The starting design is a 64-residue, three-helix minibinder aimed at YjaB, a putative N-acetyltransferase from Halomonadaceae. All structures and binding effects here are computed rather than measured.

Target: MIRPAAKEDMPHLVDIWLRASQLAHDFIPAEFWQRRAHDMATRYLPGAETHVLELGGSIIGFAALNGDHLEALFIDPDFQRFGHGTHLMAHAMTCRERITLCVYSRNVRAVSFYRRLGFQSVEDRLEPLSGESETLMAWCRQPNVE

Starting binder: MTEEEKKATAIAADQEFAEEGRRQGKNLTFTEIAEQIVDYFRRNGAEMTLNEVEMAQLRAALKQ

Computed backbone of the complex, before any changes:
């Protein structure tokens, strides 16, 4: 079930974000994530349009949107590779005419995932936190699809 | 300086200011580092509010 995030969800969403980010971005020191966790939970995520995926009463993932830009898509590492990311994205795509996002270019799995959903690479640029390349990707709803 | 250049600078400066704090025997908080970045911009004739620095850094931390 996909639903809007509630205030009480934020600690669980941040836990998913921390664990998934540390696995995906081990080149960034752990203190970087820890230092941001409180403000992510109390300031950033509550202000975003956040959609939560629940399975059996447990939160297993979320997507956060800012306008047409997808800021976050995270699945609990224990539940990855079961199509949950596709489920959240399909929901977001029903709510939008277009979506943009950025991913690290080296995250080939994420680039491939979004490409399979119909996103196309728009440009590469330098990501200032890591000095790594990032890819801007975009998807637009086709005129003859509802 | 463009808004995008200011955001990129604010994001890149985080580790430098955190590291400088550690050299001074301080474990700076997220907000304390952001405050130093605001002071950095002010000293260099640019403006970026504390909230803008913090939000740029939080947004950058969500990238997959």
């Amino acid at each position: 079930m996909i639903r809007p995030a509630a205030k009480e969800d934020m600690p669980h969403l941040v836990d998913i974000w921390l664990r998934a980010s540390q696995l995906a971005h081990d080149f960034i020191p752990a203190e970087f994530w820890q230092r941001r966790a409180h403000d992510m939970a109390t300031r950033y995520l509550p202000g975003a349009e956040t959609h939560v995926l629940e399975l059996g009463g447990s939160i297993i993932g979320f997507a956060a949107l800012n306008g047409d830009h997808l800021e976050a898509l995270f699945i609990d590492p224990d539940f990855q590779r079961f199509g949950h990311g596709t489920h959240l994205m399909a929901h977001a795509m029903t709510c939008r005419e277009r979506i943009t996002l950025c991913v690290y270019s080296r995250n080939v799995r994420a680039v491939s995932f979004y490409r399979r959903l119909g996103f196309q690479s728009v440009e590469d640029r330098l990501e200032p936190l890591s000095g790594e390349s990032e890819t801007l990707m975009a998807w637009c709803r086709q005129p003859n699809v509802e | 300086m463009t808004e995008e250049e200011k955001k990129a600078t604010a994001i890149a400066a985080d580790q430098e200011f955190a590291e400088e704090g550690r050299r001074q025997g301080k474990n700076l908080t997220f907000t304390e580092i952001a405050e130093q970045i605001v002071d950095y911009f002010r000293r260099n004739g640019a403006e970026m509010t504390l909230n803008e620095v913090e939000m740029a850094q939080l947004r950058a931390a969500l990238k997959q």

The binder's third helix lies along the target, setting Leu58, Ala61 and Leu62 against a largely hydrophobic surface that includes the target's Trp17, Phe32, Trp33, Met40 and Tyr44. Its tail, Lys63 and Gln64, reaches the strand around target Tyr104. The first two helices meet target Arg35 and Arg36, and the first also rests against the loop carrying Pro128 and Leu129.

Each design makes one or two swaps in the parent sequence, meaning the best binder so far.

## Design 1: position 54

Swapping glutamate 54 to tyrosine is predicted to preserve affinity. On the binder's third helix, Glu54 forms a salt bridge with target Arg43. Tyrosine keeps only the packing, and the binder's Asn51 also loses its hydrogen bond to that arginine. Ring contact may make up for the lost polar bonds. The parent sequence stays as it is.

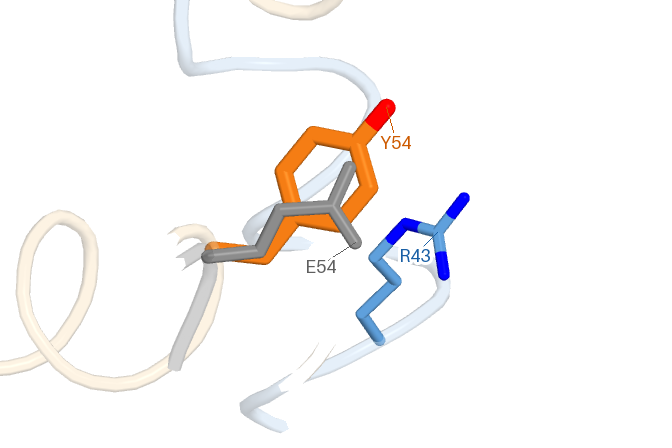
Glutamate 54 to tyrosine beside target Arg43, with the old side chain in gray, the new one in orange and the target in blue. These views use one predicted model apiece and draw its polar contacts as dashes; the text counts only contacts that most of the models share.

## Design 2: positions 13 and 51

With alanine 13 to leucine and asparagine 51 to glutamate, the binder is a stronger predicted hit than its parent. Position 13, on the first helix, has no steady target contact either way. At 51, a hydrogen bond to target Arg43 becomes a salt bridge. That charge pairing is a plausible cause, though the swaps are not tested separately. Both carry forward.

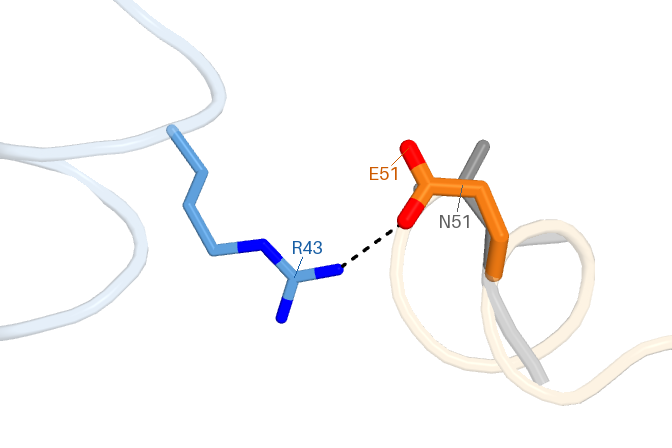
Asparagine 51 to glutamate, with target Arg43.

## Design 3: positions 12 and 14

When alanine 12 to leucine and aspartate 14 to glutamate are introduced, the modelled complex is weaker. The binder's Leu12 makes fuller contact with target Pro128 than alanine does, and Glu14 keeps the salt bridges to target Arg35 and Arg36. These contacts don't explain the decline, and neither swap is kept.

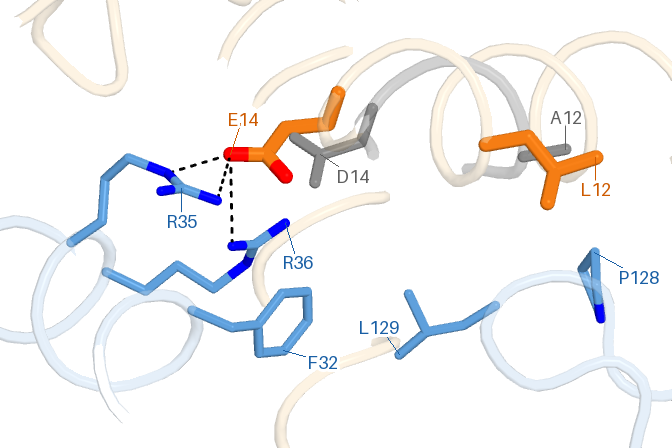
Alanine 12 to leucine and aspartate 14 to glutamate, near target Arg35, Arg36 and Pro128.

## Design 4: position 54 again

Following glutamate 54 to tyrosine, now in a parent containing Leu13 and Glu51, the binder is expected to bind less tightly. Once more, a salt bridge to target Arg43 gives way to ring packing. The same trade was neutral earlier, so its value seems to depend on the surrounding sequence. Glu54 stays.

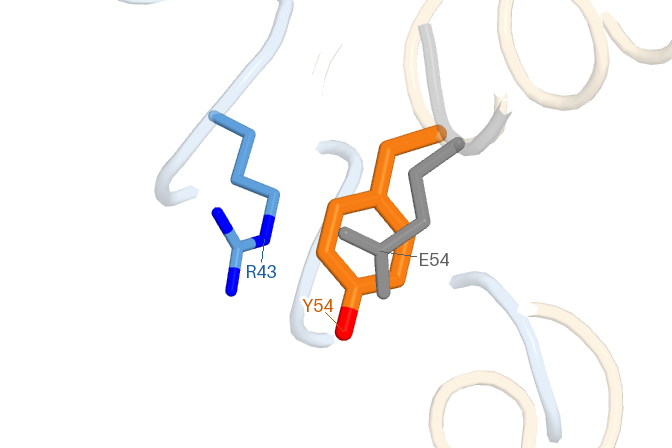
Glutamate 54 to tyrosine, next to target Arg43.

## Design 5: positions 22 and 54

Arginine 22 to alanine with glutamate 54 to aspartate is predicted to lower affinity sharply. The binder can no longer be placed with confidence. In the parent, its Arg22 pairs with target Glu31, despite the like charge of target Arg35 nearby. Alanine cannot make that bridge, and the shorter Asp54 may struggle to reach target Arg43. Either could be responsible, and both are dropped.

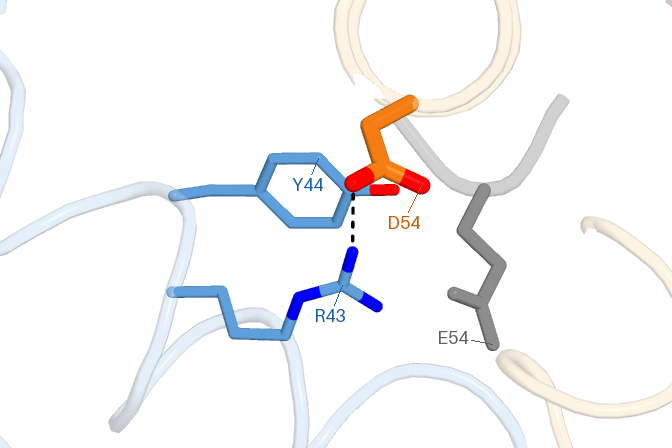
Glutamate 54 to aspartate, with target Arg43 and Tyr44.

## Design 6: position 55

The binder with methionine 55 to tryptophan is a far weaker predicted hit. Its Met55 normally rests against target Arg43, and with tryptophan no reliable binding arrangement emerges. A broad, rigid ring probably fits poorly where a flexible chain can adapt. Methionine stays.

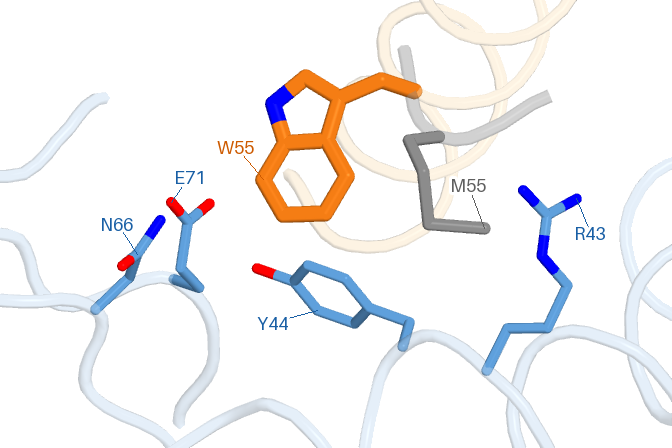
Methionine 55 to tryptophan, among target Arg43, Tyr44, Asn66 and Glu71.

## Design 7: positions 15 and 58

When glutamine 15 to tryptophan and leucine 58 to tyrosine go in, the computed complex is much weaker, and its geometry becomes uncertain. In the parent, Gln15 hydrogen-bonds to target Arg35 and touches Leu129, while the binder's Leu58 nestles among target Arg36, Asp39, Met40 and Tyr44. Larger aromatics could crowd either site. Neither is retained.

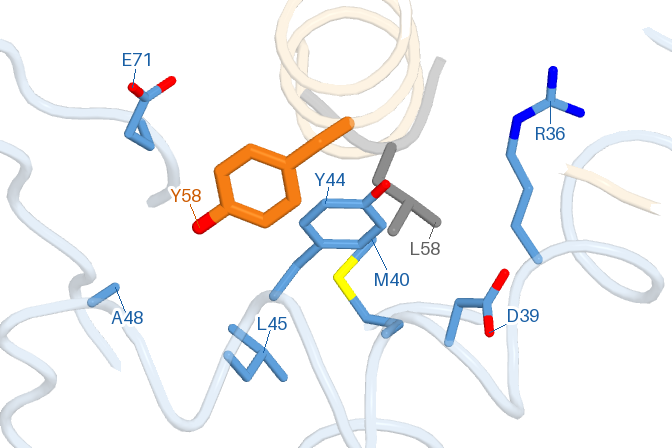
Leucine 58 to tyrosine, with target residues including Arg36, Asp39, Met40 and Tyr44.

## Design 8: positions 14 and 54

After aspartate 14 to leucine and glutamate 54 to arginine, the binder is expected to bind far less tightly. It finds no convincing position on the target. The pair removes acids that bridge to target Arg35, Arg36 and Arg43, and puts a positive charge where Arg43 would likely repel it. The parent is unchanged.

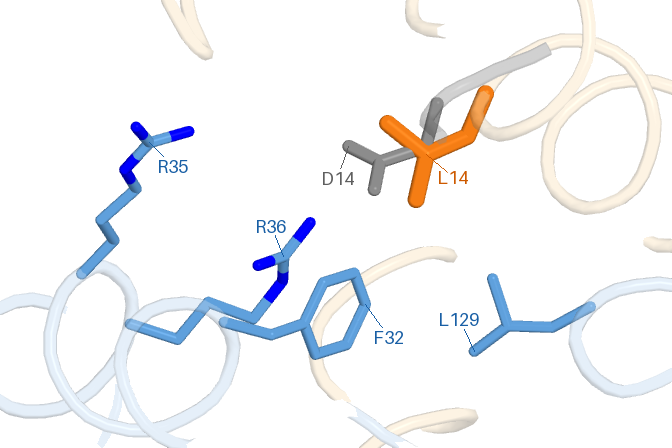
Aspartate 14 to leucine, with target Phe32, Arg35, Arg36 and Leu129.

## Design 9: positions 12 and 58

Alanine 12 to tyrosine with leucine 58 to lysine comes out as affinity-lowering in the prediction. The binder shifts: Tyr12 only grazes target Leu129, and Lys58 leaves the leucine's site to brush target Asn66. The binder's Asp14 trades target Arg35 and Arg36 for Arg43, its Glu16 picks up Arg35, and its Arg22 loses Glu31. A charge in a greasy site may drive the move, but the swaps come together and are discarded together.

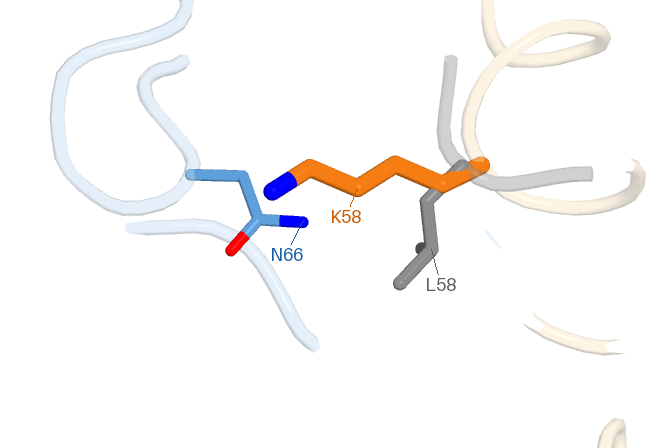
Leucine 58 to lysine near target Asn66, with the old binder laid onto the new pose.

## Design 10: position 61

Changing alanine 61 to leucine gives a much weaker predicted hit. The binder's Ala61 sits against target Phe32 and Trp33, with a backbone hydrogen bond to Trp17. Leucine keeps these and also reaches target Arg36 and Leu129, but the binder's Gln57 loses its hydrogen bond to Arg36. The extra contact may reflect crowding in a space sized for a methyl group. Alanine stays.

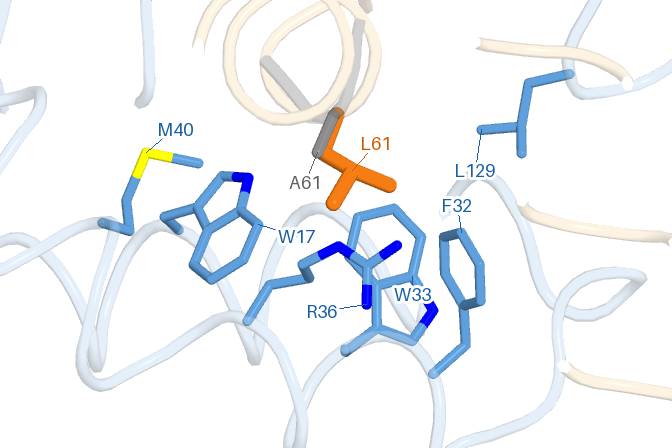
Alanine 61 to leucine, with target Trp17, Phe32, Trp33, Arg36 and Leu129.

## Design 11: position 14

With aspartate 14 to tyrosine, the modelled complex is weaker. The ring lies against target Arg35 and Arg36 but cannot replace their salt bridges, which suggests that charge matters here. Farther away, the binder's Glu51 and Met55 lose target Arg43, and its Leu62 loses Trp17. Asp14 is retained.

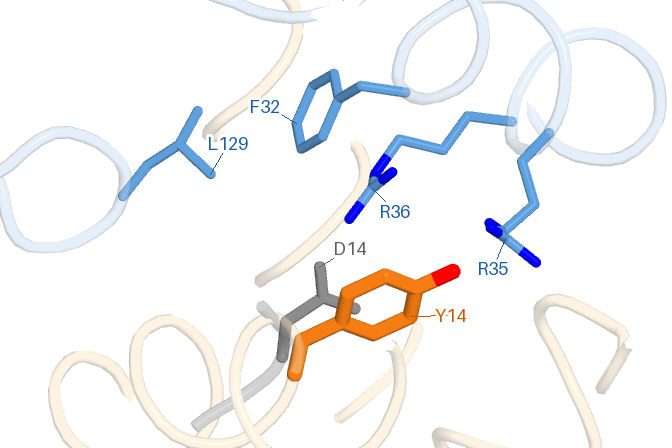
Aspartate 14 to tyrosine, near target Arg35 and Arg36.

## Design 12: positions 22 and 30

Following arginine 22 to glutamate and phenylalanine 30 to isoleucine, the binder is predicted to hold on far less tightly, with no trustworthy placement. Glu22 would face a like charge in its former partner, target Glu31. On the second helix, isoleucine removes the flat ring that covers target Arg35, Arg36 and Asp39. Both could hurt, and neither is kept.

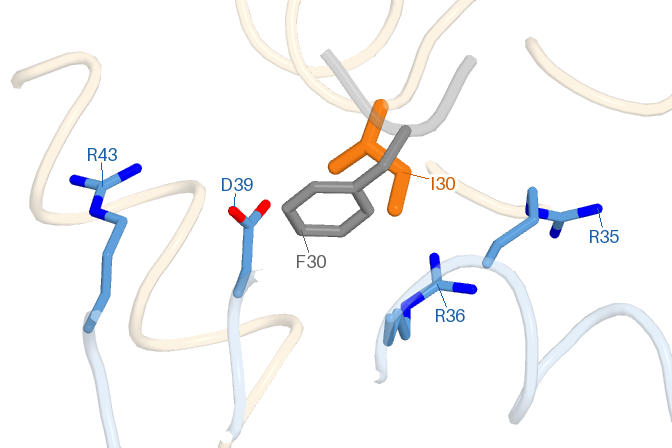
Phenylalanine 30 to isoleucine, with target Arg35, Arg36, Asp39 and Arg43.

## Design 13: positions 22 and 61

Arginine 22 to glutamine plus alanine 61 to lysine is computed to lower affinity greatly, leaving the binder's position unresolved. Glutamine gives up the charge pairing with target Glu31. Lysine brings a long, charged chain to the aromatic patch of target Phe32 and Trp33, where even leucine fares badly. Both swaps are set aside.

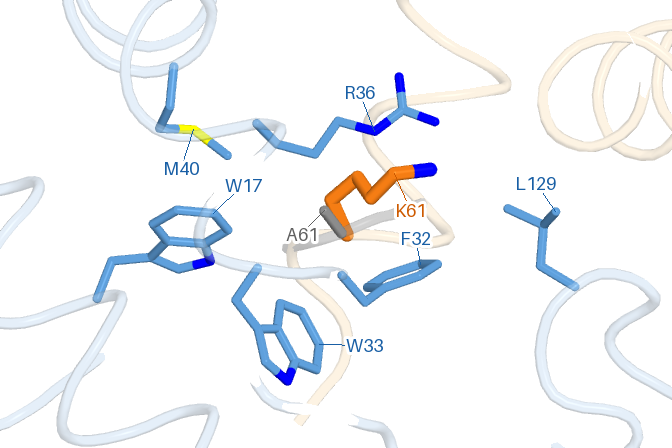
Alanine 61 to lysine, among target Trp17, Phe32, Trp33 and Met40.

## Design 14: positions 15 and 62

The binder with glutamine 15 to glutamate and leucine 62 to arginine is a far weaker predicted hit. No dependable complex forms in the model. The parent's Leu62 fits among target Trp17, Met40, Tyr44, Glu71 and Ala72, where burying arginine would probably be costly. The effect of Glu15, replacing a hydrogen-bond partner of target Arg35, cannot be separated out. Neither carries forward.

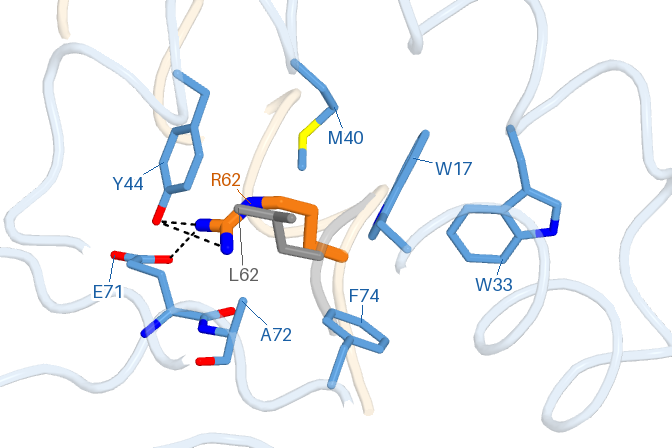
Leucine 62 to arginine, with target Trp17, Met40, Tyr44, Glu71 and Ala72.

## Design 15: positions 54 and 57

When glutamate 54 to tyrosine and glutamine 57 to leucine are introduced, the predicted complex is tighter. Tyr54 again leans on target Arg43, while Leu57 gives up a hydrogen bond to target Arg36 and only skims it. The binder's Leu28 gains a backbone hydrogen bond to target Arg35, and its Leu58 reaches Arg43. Meanwhile, its Asp14 loses target Arg35 and its Ala8 loses Pro128.

Tyr54 alone sets this same parent back, so Leu57 makes the difference in this pairing, perhaps by letting the helix settle differently. Both swaps join the parent sequence.

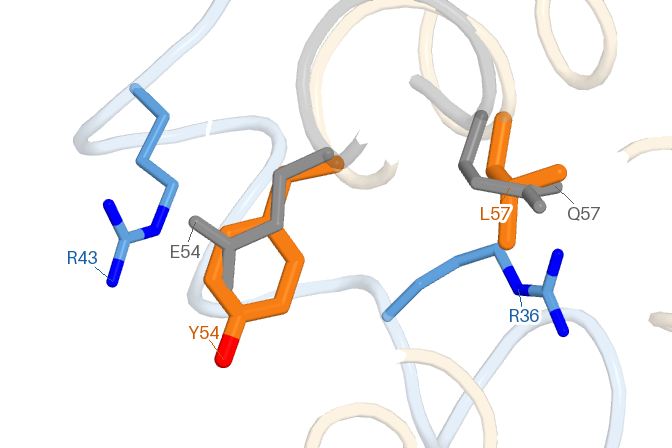
Glutamate 54 to tyrosine and glutamine 57 to leucine, with target Arg36 and Arg43.

## Design 16: position 27

After asparagine 27 to serine, the binder is expected to bind less tightly. From the loop between its first two helices, Asn27 hydrogen-bonds to target Arg35. Serine, probably too short, makes no steady contact. The binder's Met55 also loses target Arg43, though its Ala8 regains Pro128. Asparagine stays.

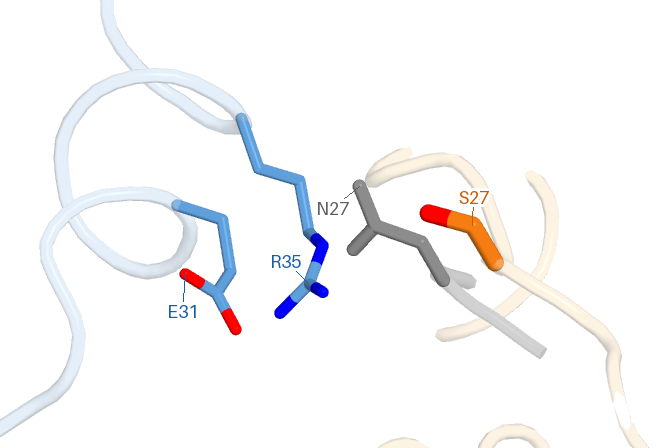
Asparagine 27 to serine, with target Glu31 and Arg35.

## Design 17: position 41

Phenylalanine 41 to leucine is predicted to enhance affinity. Neither residue makes steady contact with the target from this spot on the second helix, so the effect is presumably indirect, perhaps through how the binder's helices fit together. Its Ala8, Gln15 and Lys63 gain contact with target Pro128, Phe32 and Val103 respectively, while its Leu62 loses Trp17. The swap is kept.

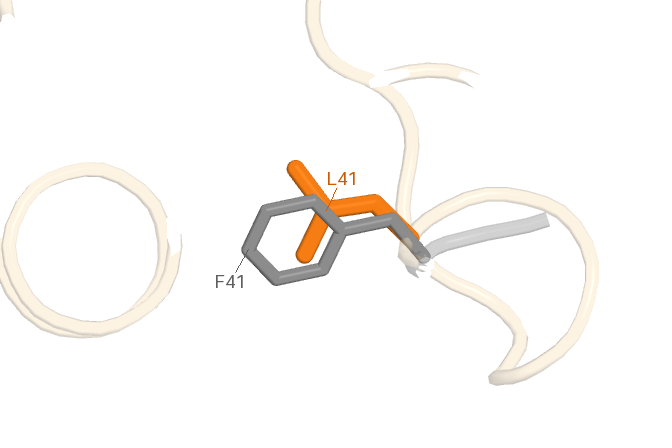
Phenylalanine 41 to leucine, with no target residue close enough to draw.

## The resulting binder

Design 17 is the best overall, carrying Leu13, Leu41, Glu51, Tyr54 and Leu57. It is predicted to bind far better than the start, with a confidently modelled interface.

Final binder: MTEEEKKATAIALDQEFAEEGRRQGKNLTFTEIAEQIVDYLRRNGAEMTLEEVYMALLRAALKQ

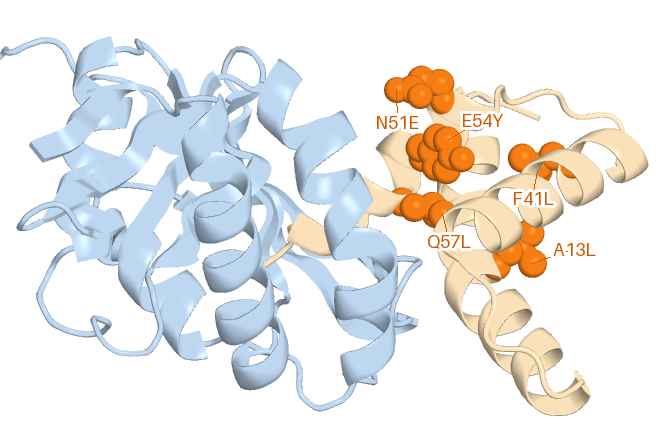
The final complex, with the target in pale blue, the binder in pale orange and side chains that differ from the start as orange spheres.

## What this target wants

The predictions favor a close-fitting hydrophobic face on the binder's third helix: flexible Met55, small Ala61, and leucines at 58 and 62 against target Met40 and Tyr44. Every design that puts bulk or charge at these positions does worse, though only 55 and 61 are tested alone.

Around that face, they favor partners for the target's charges. The binder's Asp14 pairs with Arg36, Glu51 with Arg43, and Arg22 with Glu31, while its Asn27 and Phe30 suit the area around Arg35. Tyr54 is favored only alongside Leu57, and leucine is preferred at 41, away from the interface. The binder's Arg59 bridges to target Glu71 and its Lys63 and Gln64 tail anchors near Tyr104, but these residues are never varied.

The things to avoid are overfilling the hydrophobic site, placing positive charge in it or opposite the target's arginines, and assuming that more contact means tighter predicted binding.